Single-residue variants of a minibinder against a PilZ domain-containing protein

The target was a PilZ domain-containing protein from Gammaproteobacteria.

Target sequence: MEGVSSKLKSWWQQKNTTKSEPVQTVSEEVMHLFRLRREHRLLQARFSGVEDVFQSLLLEVDLEQNRLLLDEPFPHRFPVQSWVGRRIKVSTSEGGLATRFESRVCDLVQLDQASALVLEMPRDIMAAQRRHHFRVIVNRRMPVDAVVRLPGQGNLAATVLDLSASGIRLSIPGAFSVLEEDAKLCLRLGAESPMVSLLSVRNLMPSTQEDDYTEVGAMMSGLNSSQLKTIERFLVRMQRAQRQQELEAGLA

Starting sequence of the 68-residue minibinder: MEINKRLILRVLKRDGGPIYLLGLRVRFKKDPKTGKVTGASVDAPDVEVKASVSKDYVKVDFSPKKKR

Backbone model:
């Protein structure tokens, strides 16, 4: 019948709280950190008590130890040990979403004969988009249709991989290393009327799922307030449906 | 702009992918024999990139490409 109740200092709680791997629900903030690492985004770092701005790179996102590794700050004007214990403010340059977060340098490690800073996992990561945006993994039960129009290439049927109120990730057929600035998106969310958006492409990478496909990360612009509300309503419906599925499957 | 040379070499060792600089994807090259950074290219039509290598950094400058 029942396991041991919570009143007993239960090994049930220890087993339930240890070694748990996030299955499908990595937070949007953590996903953003992985993106910064994958795209080799140059970081600006400012340290408490120091006016200078330094360059760095996100080297590792360590979810097991809940820590980040950053490259030794450049220029090398100070002994690297002097950074340990300081608070750090990290930001990215333009060329997409601006990101800011704060942390503390808690240790040093050696990687490839060079020092790296160990940071506590930041609690809040701010993106340039100040609105509350959810990036929701697209659910097949709520169909999303997308066609990308490229000058000189015509219309390409696209698969939406991720959607938020102002951003979209797509998989398109073809091997592209660059997309023209005049790309447009025709997006249909379920049974709603289709909308047309301008795309500001932020990154391209070869698909790991399908040969001869390219994954595109882009910002959407040129939508009116009614269209933005349509996206927001759709995202709320998808988020609710996903949470319901997780509850029914025993996922929290 | 001046970019830490060691940072560039770390990216090249990992996957050789581009680094985002001022919203542009910049790919650096290195001489396989010497391991030194030799140049850069950018994924943008009409933009030219020059890389000047110094002891501790690479200076990266962007300019318009002439049309012909």
């Amino acid at each position: 019948m029942e396991g041991v109740s919570s009143k007993l200092k239960s090994w049930w709680q220890q087993k339930n709280t240890t070694k748990s791997e996030p299955v499908q629900t990595v937070s949007e903030e953590v996903m953003h950190l992985f993106r910064l690492r994958r795209e080799h985004r140059l970081l600006q770092a400012r340290f408490s008590g120091v006016e200078d701005v330094f360059q760095s790179l996100l080297l590792e996102v360590d979810l097991e130890q809940n820590r980040l590794l950053l490259d030794e700050p450049f220029p090398h004007r100070f002994p690297v040990q002097s950074w340990v214990g300081r608070r750090i403010k990290v930001s990215t340059s333009e060329g997409g979403l601006a990101t800011r977060f704060e942390s503390r340098v808690c240790d040093l490690v050696q990687l490839d004969q060079a020092s790296a800073l160990v940071l506590e996992m930041p609690r809040d990561i701010m993106a340039a988009q100040r609105r509350h945006h959810f990036r929701v993994i697209v659910n097949r039960r709520m169909p999303v249709d997308a066609v990308v129009r490229l000058p000189g290439q015509g219309n390409l049927a696209a698969t939406v991989l991720d959607l938020s109120a102002s951003g979209i990730r797509l998989s398109i057929p073809g091997a592209f290393s660059v997309l023209e600035e005049d790309a447009k998106l025709c997006l249909r969310l379920g049974a709603e009327s289709p909308m047309v958006s301008l795309l500001s492409v932020r990154n391209l990478m070869p698909s790991t799922q399908e040969d001869d496909y390219t994954e595109v990360g882009a910002m959407m612009s040129g939508l009116n307030s009614s269209q933005l509300k349509t996206i927001e309503r759709f995202l709320v419906r998808m988020q609710r449906a996903q949470r319901q599925q997780e509850l029914e499957a025993g996922l929290a | 702009m001046e970019i830490n040379k060691r940072l560039i070499l770390r990216v090249l060792k990992r996957d050789g992918g581009p680094i985002y600089l001022l919203g542009l994807r910049v790919r650096f090259k290195k001489d396989p024999k010497t391991g030194k950074v030799t140049g850069a290219s950018v994924d943008a039509p009409d933009v030219e990139v020059k890389a000047s290598v110094s002891k501790d950094y690479v200076k990266v400058d962007f300019s318009p490409k002439k049309k012909r």

All structures and outcomes were computed, so statements about binding describe the quality of a predicted interface and were not tested by experiment.

The first variant, G17Q, ranked far lower than the starting design. Gly17, in a binder loop, had only grazed target His40, and with glutamine there the binder could not be placed reliably on the target. So slight a contact did not explain the loss. Glycine permits backbone angles that other residues adopt poorly, and the loop may have depended on this freedom.

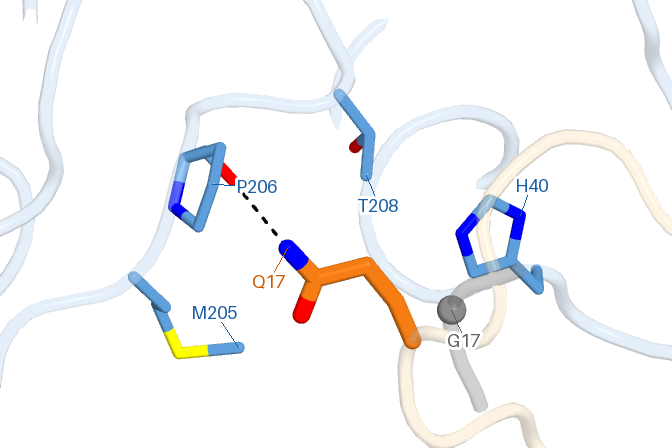
The G17Q replacement with target His40, Met205, Pro206 and Thr208, showing the old residue in gray, the new one in orange and the target's residues in blue. Throughout, dashed lines are the polar contacts of just the one model drawn; the text counts only contacts that most of the models share.

Predicted affinity increased with L7M, which became the best design so far. Leu7, in the binder's first helix, had rested against target Leu42 and Leu57, and methionine kept both partners in a shifted pose. Its longer, unbranched side chain may have adapted better to this hydrophobic patch, although the contacts alone did not distinguish the two residues.

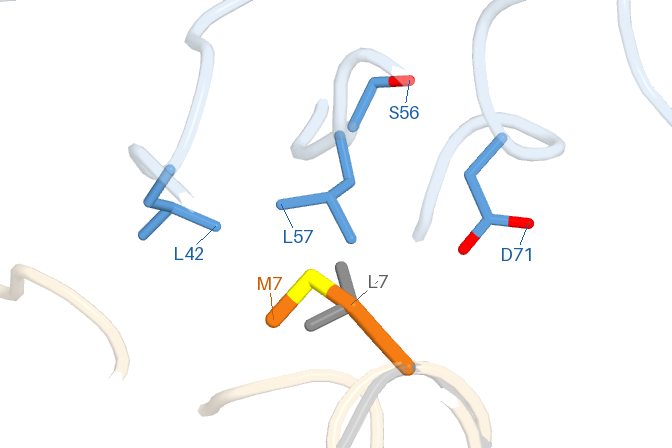
L7M beside target Leu42, Ser56, Leu57 and Asp71, with the earlier binder superimposed on the new pose.

R14Y, made on the Met7 design, was expected to reduce affinity and was not kept. Arg14 of the binder's helix had donated a hydrogen bond to the backbone of target Leu59, while lying near the like charge of target Arg37. Tyrosine instead lay against target Asp112 and hydrogen-bonded to it, and the pose shifted. The new contact and the relief of repulsion apparently did not make up for losing the backbone bond and a positive charge near acidic target residues.

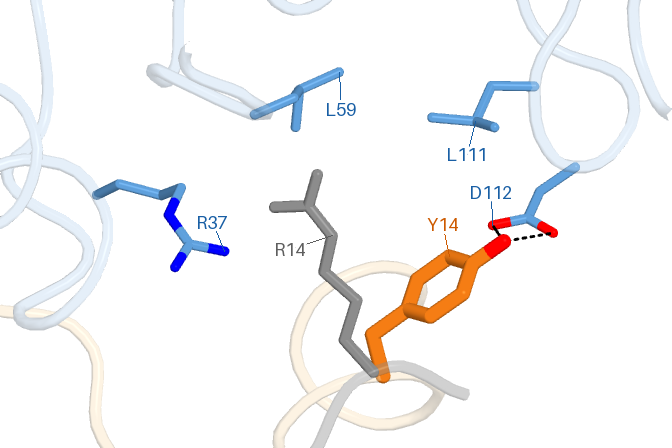
R14Y with target Arg37, Leu59, Leu111 and Asp112.

With N4S, predicted affinity was essentially unchanged, and Asn4 stayed. This residue, in the binder's first strand, had formed a backbone hydrogen bond to target Gln55 and touched target Phe74. Serine kept only the Phe74 contact. As the pose shifted, binder Ile3 reached target Leu42, while binder Met7 left Leu42 for target Gln55 and Ser56, so gains and losses may have cancelled.

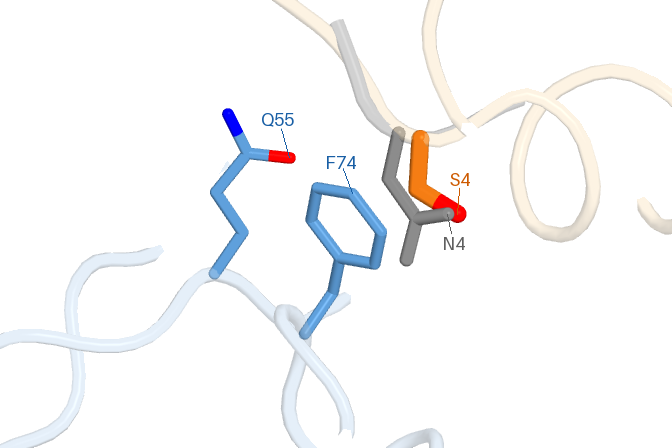
N4S near target Gln55 and Phe74, with the earlier binder overlaid on the new pose.

The G23H variant ranked lower than the best design so far. The backbone of Gly23, in a binder loop, had made a hydrogen bond to target Arg188. In the variant's shifted pose that bond was absent, and histidine leaned on target Gly95. The ring may have been a poor exchange for the hydrogen bond, or may have restricted the loop.

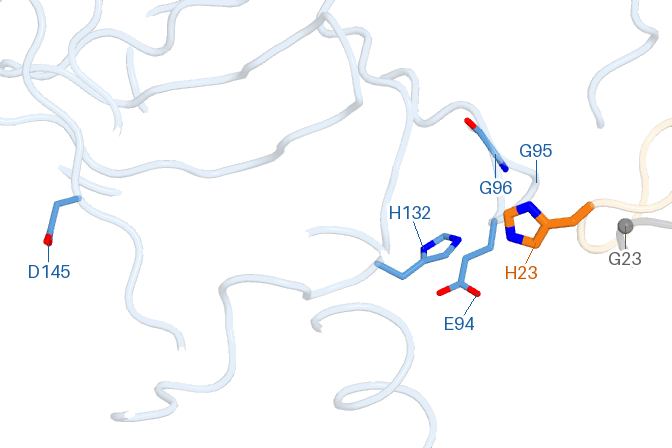
G23H with target Glu94, Gly95, Gly96, His132 and Asp145.

R6K left the ranking about where it was and was not carried forward. Arg6, in the binder's helix, had formed salt bridges with target Asp71 and Glu72, whereas lysine only brushed target His76. That the bridges could be lost at so little cost suggested that they contributed little, or that a long, positive side chain near this acidic surface was enough.

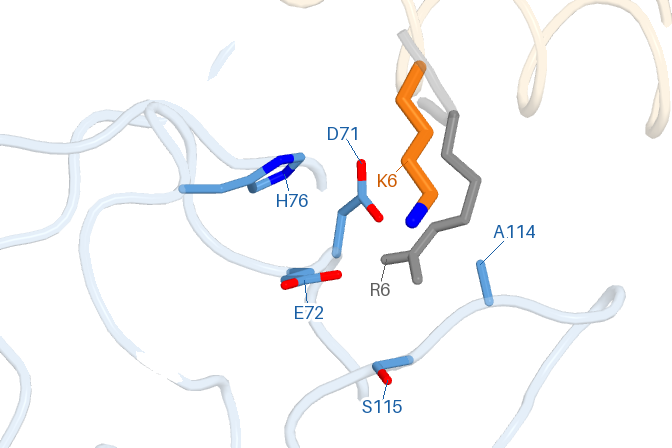
R6K among target Asp71, Glu72, His76, Ala114 and Ser115.

Predicted affinity decreased with P18Q. Pro18, in the loop before the binder's second strand, had made only glancing contact with target Glu39 and His40. Gln18 formed a backbone hydrogen bond to His40 in a shifted pose, so the contacts did not account for the decrease. Proline restricts its own backbone, and its value here may have lain in shaping the loop.

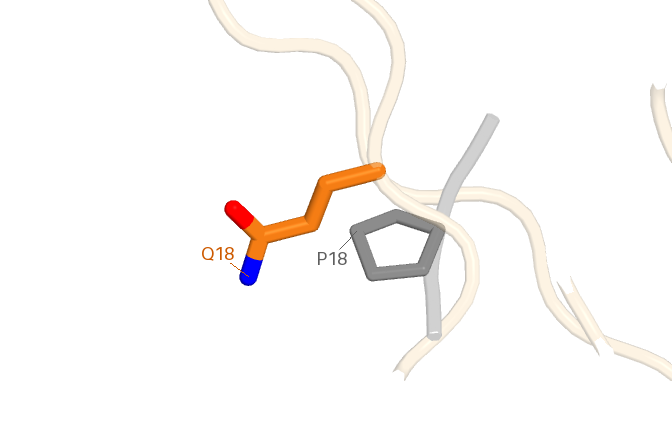
P18Q, with no target residue near enough to be drawn.

Y20V was expected to enhance affinity, and it joined Met7 in the best design so far. Tyr20, in the binder's second strand, had lain against target Glu39 and Arg41 and shared a backbone-to-backbone hydrogen bond with target His40. Valine preserved these contacts and, as the pose shifted, added a second such bond with target Leu42. Beta-branched residues favor an extended backbone, so valine probably helped the strand pair with this target loop, where an aromatic ring seemed unnecessary.

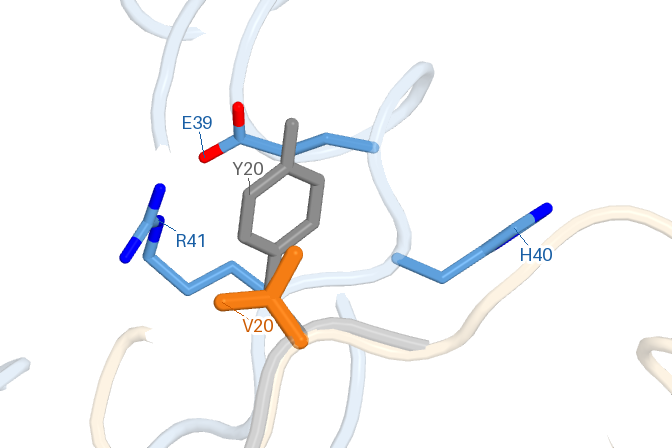
Y20V beside target Glu39, His40 and Arg41, with the earlier binder superimposed on the new pose.

Against the design carrying Met7 and Val20, M7W ranked far lower. Binder Met7 had sat on target Leu42 and Leu57, and the tryptophan variant yielded no dependable binding pose. Since leucine and methionine had both been accommodated, the likely problem was the size and rigidity of the indole ring.

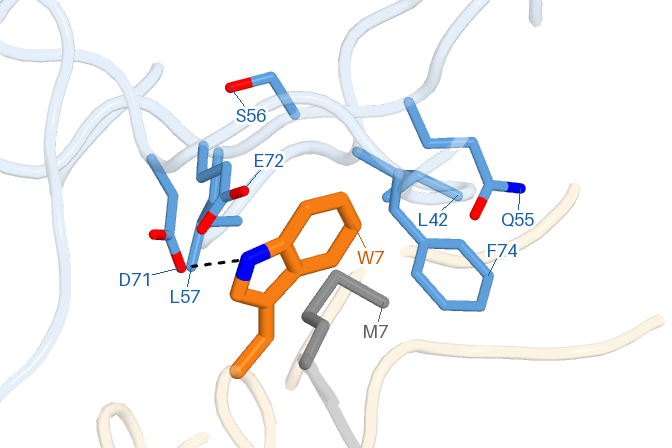
M7W with surrounding target residues, including Leu42, Gln55, Leu57 and Phe74.

Predicted affinity was also much lower for R6T. In the best design so far, binder Arg6 touched target Ala114. Threonine did so too, but the binder adopted a different pose. Given that lysine had been tolerated, the loss may have reflected the removal of a long, positive side chain near target acids, or the poor fit of a beta-branched residue in a helix.

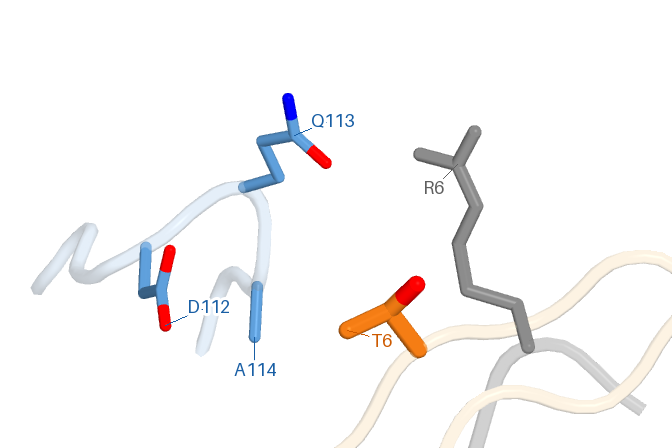
R6T with target Asp112, Gln113 and Ala114.

P18I caused a large decrease in predicted affinity. Like the binder's proline, isoleucine made only marginal contact with target Glu39 and His40, though the pose shifted. The contacts again offered no explanation. With both a polar and a hydrophobic replacement ranking lower, a role for proline in holding the loop's shape became more plausible.

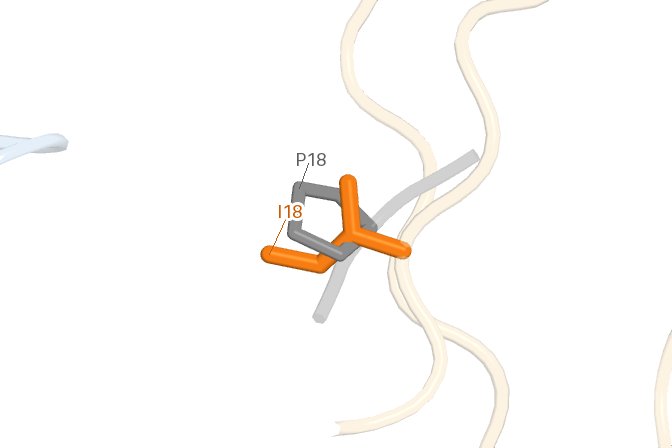
P18I with the earlier binder overlaid on the new pose and no target residue close enough to show.

The R10Y variant ranked far below the best design so far. From the binder's helix, Arg10 had lain against target Leu59, formed salt bridges with target Asp71 and Asp112, and hydrogen-bonded to the backbone of target Leu111. With tyrosine, no trustworthy pose emerged. Arginine combines an aliphatic stem with a charged tip that can donate several hydrogen bonds, and a neutral ring presumably could not serve all these partners.

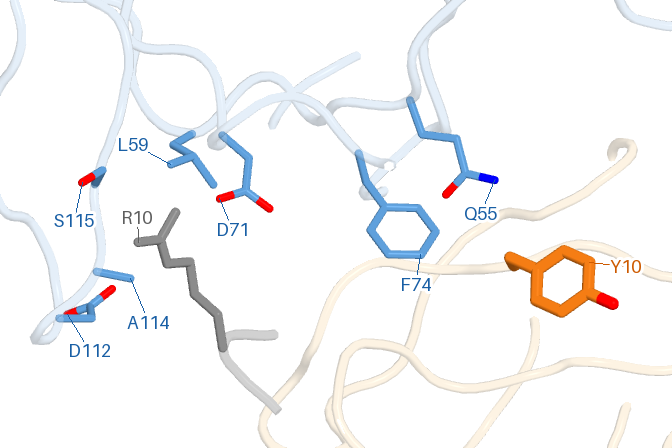
R10Y superimposed on the earlier design's pose, with target residues including Leu59, Asp71 and Asp112.

R25K made no appreciable difference to predicted affinity, and Arg25 was retained. In the binder's third strand, this arginine had only skimmed target Thr208, and lysine made no consistent contact with the target. A neutral outcome was in keeping with a charge-preserving replacement at the margin of the interface.

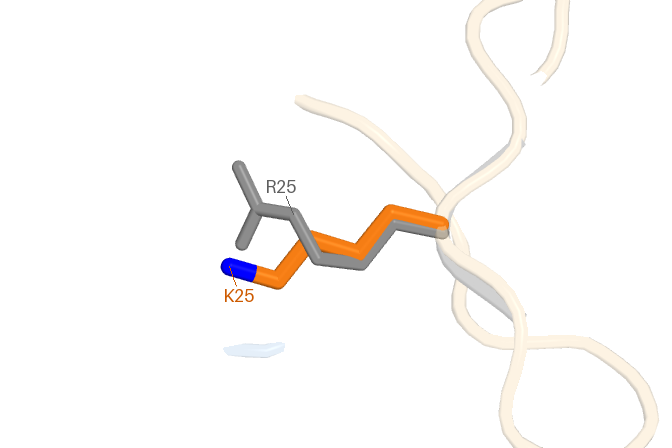
R25K with the earlier binder laid over the new pose and no target residue within drawing range.

N4S, now tested in the presence of Val20, again ranked about level with the best design so far and was not adopted. This time binder Ser4 kept both the backbone hydrogen bond to target Gln55 and the contact with target Phe74. Binder Met7 traded target Leu42 for Gln55, and binder Arg10 gained packing against target Asp71. The two tests suggested that either small polar side chain could serve at position 4.

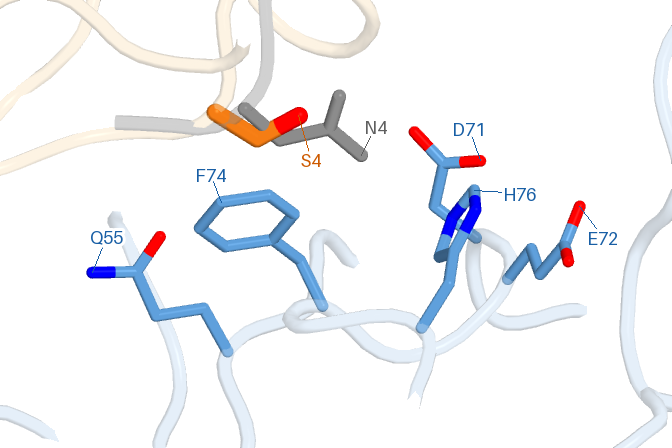
N4S with target Gln55, Asp71, Glu72, Phe74 and His76.

I19A was expected to reduce affinity sharply. Ile19, in the binder's second strand, had packed against target His40, and the alanine variant could not be positioned with confidence. Cutting the side chain to a methyl group probably removed support for the histidine ring, and may also have weakened the strand or its packing within the binder.

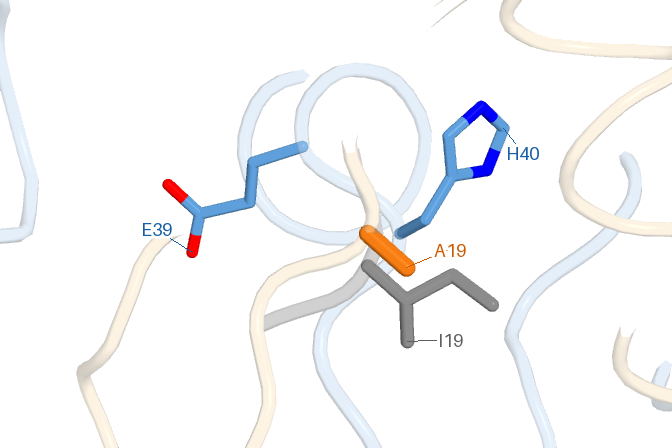
I19A overlaid on the earlier design's pose, beside target Glu39 and His40.

L21I ranked higher and was carried forward with Met7 and Val20. Leu21, also in the binder's second strand, had contacted target Leu42, and isoleucine did the same in a shifted pose. No new partner at this position explained the gain. As at position 20, beta branching may have steadied the strand, or the altered shape may have fitted Leu42 more closely.

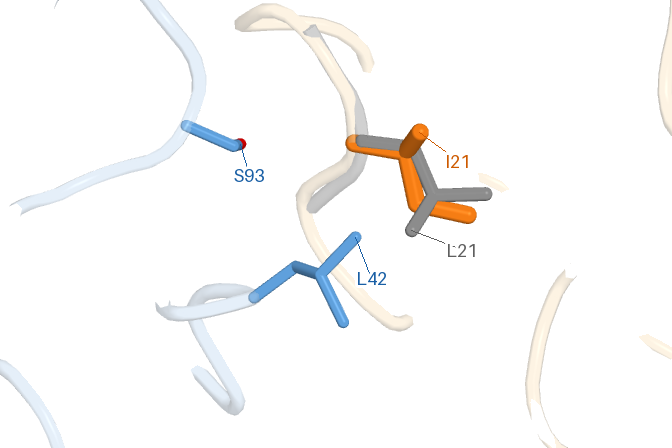
L21I near target Leu42 and Ser93, with the earlier binder superimposed on the new pose.

Predicted affinity held roughly steady with D56T, which was not kept. Asp56, in a binder loop, made only fleeting contact with target Phe74, and so did threonine. The negative charge therefore appeared to matter little at this peripheral position.

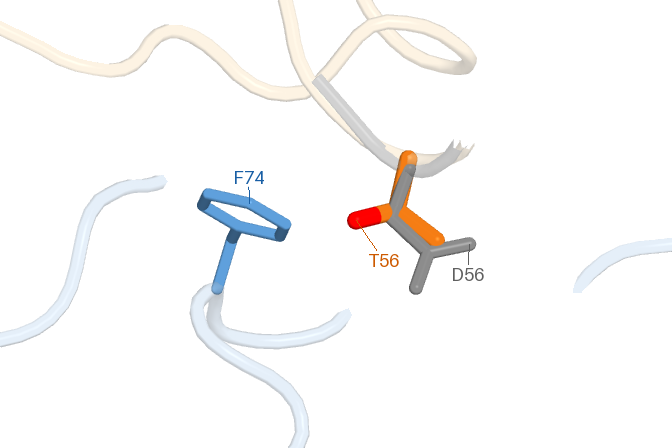
D56T beside target Phe74.

For V11A, predicted affinity was far lower than that of the best design so far. Val11, in the binder's helix, had rested on target His40, and alanine still touched it, so the contacts did not explain the size of the drop. The two missing methyl groups may have left the ring less well covered or loosened the binder's own packing.

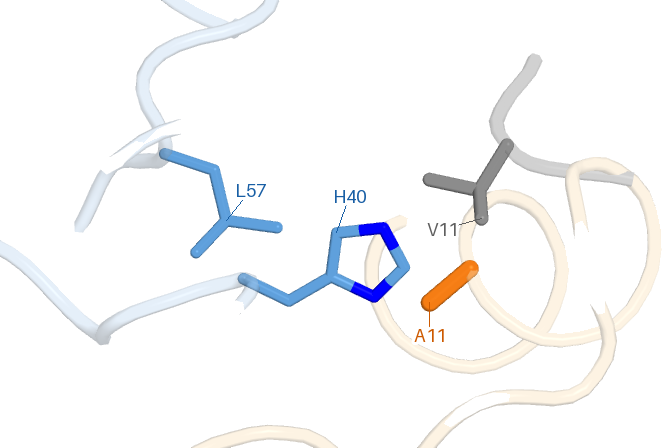
V11A with target His40 and Leu57.

The best design overall was L7M/Y20V/L21I, which ranked far higher than the starting design and had a confidently predicted interface.

Final sequence: MEINKRMILRVLKRDGGPIVILGLRVRFKKDPKTGKVTGASVDAPDVEVKASVSKDYVKVDFSPKKKR

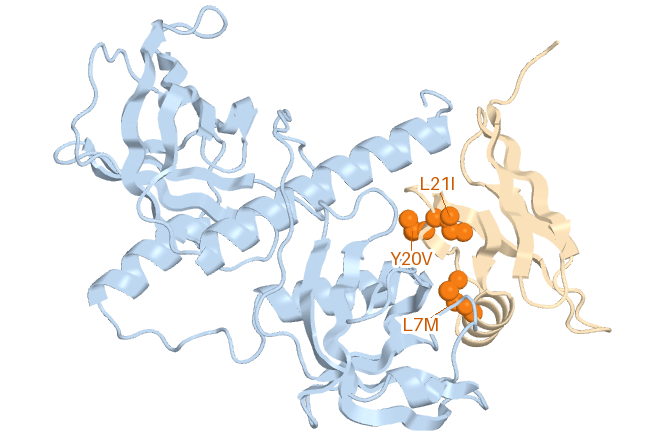
The whole final complex, with the target in pale blue, the binder in pale orange and the side chains of L7M/Y20V/L21I as orange spheres.

Taken together, the predictions favored a binder that engaged target His40, Leu42 and Leu57 with closely fitted hydrophobic side chains from one helix and one strand. In the binder's helix, methionine was preferred to leucine at position 7, over target Leu42 and Leu57. Binder Val11 and Ile19 both lay against target His40, which also hydrogen-bonded to binder Asp15, a residue that was not varied. In the strand, beta-branched residues were preferred at positions 20 and 21, where Val20 paired its backbone with target His40 and Leu42, and Ile21 covered Leu42.

The predictions also favored long, positive side chains on the helix, facing the target's acidic residues. In the final model, binder Arg10 bridged target Asp71 and Asp112, binder Arg14 bridged target Glu60 and Asp112, and both hydrogen-bonded to the target backbone. Binder Arg6 paired with target Glu72, although lysine had served about equally in an earlier design. Binder positions 4, 25 and 56 tolerated the modest replacements tried. The changes to avoid, according to the predictions, were tryptophan at 7, tyrosine at 10 or 14, threonine at 6, truncation to alanine at 11 or 19, and replacement of Gly17, Pro18 or Gly23, which probably shaped the loops flanking the binder's second strand.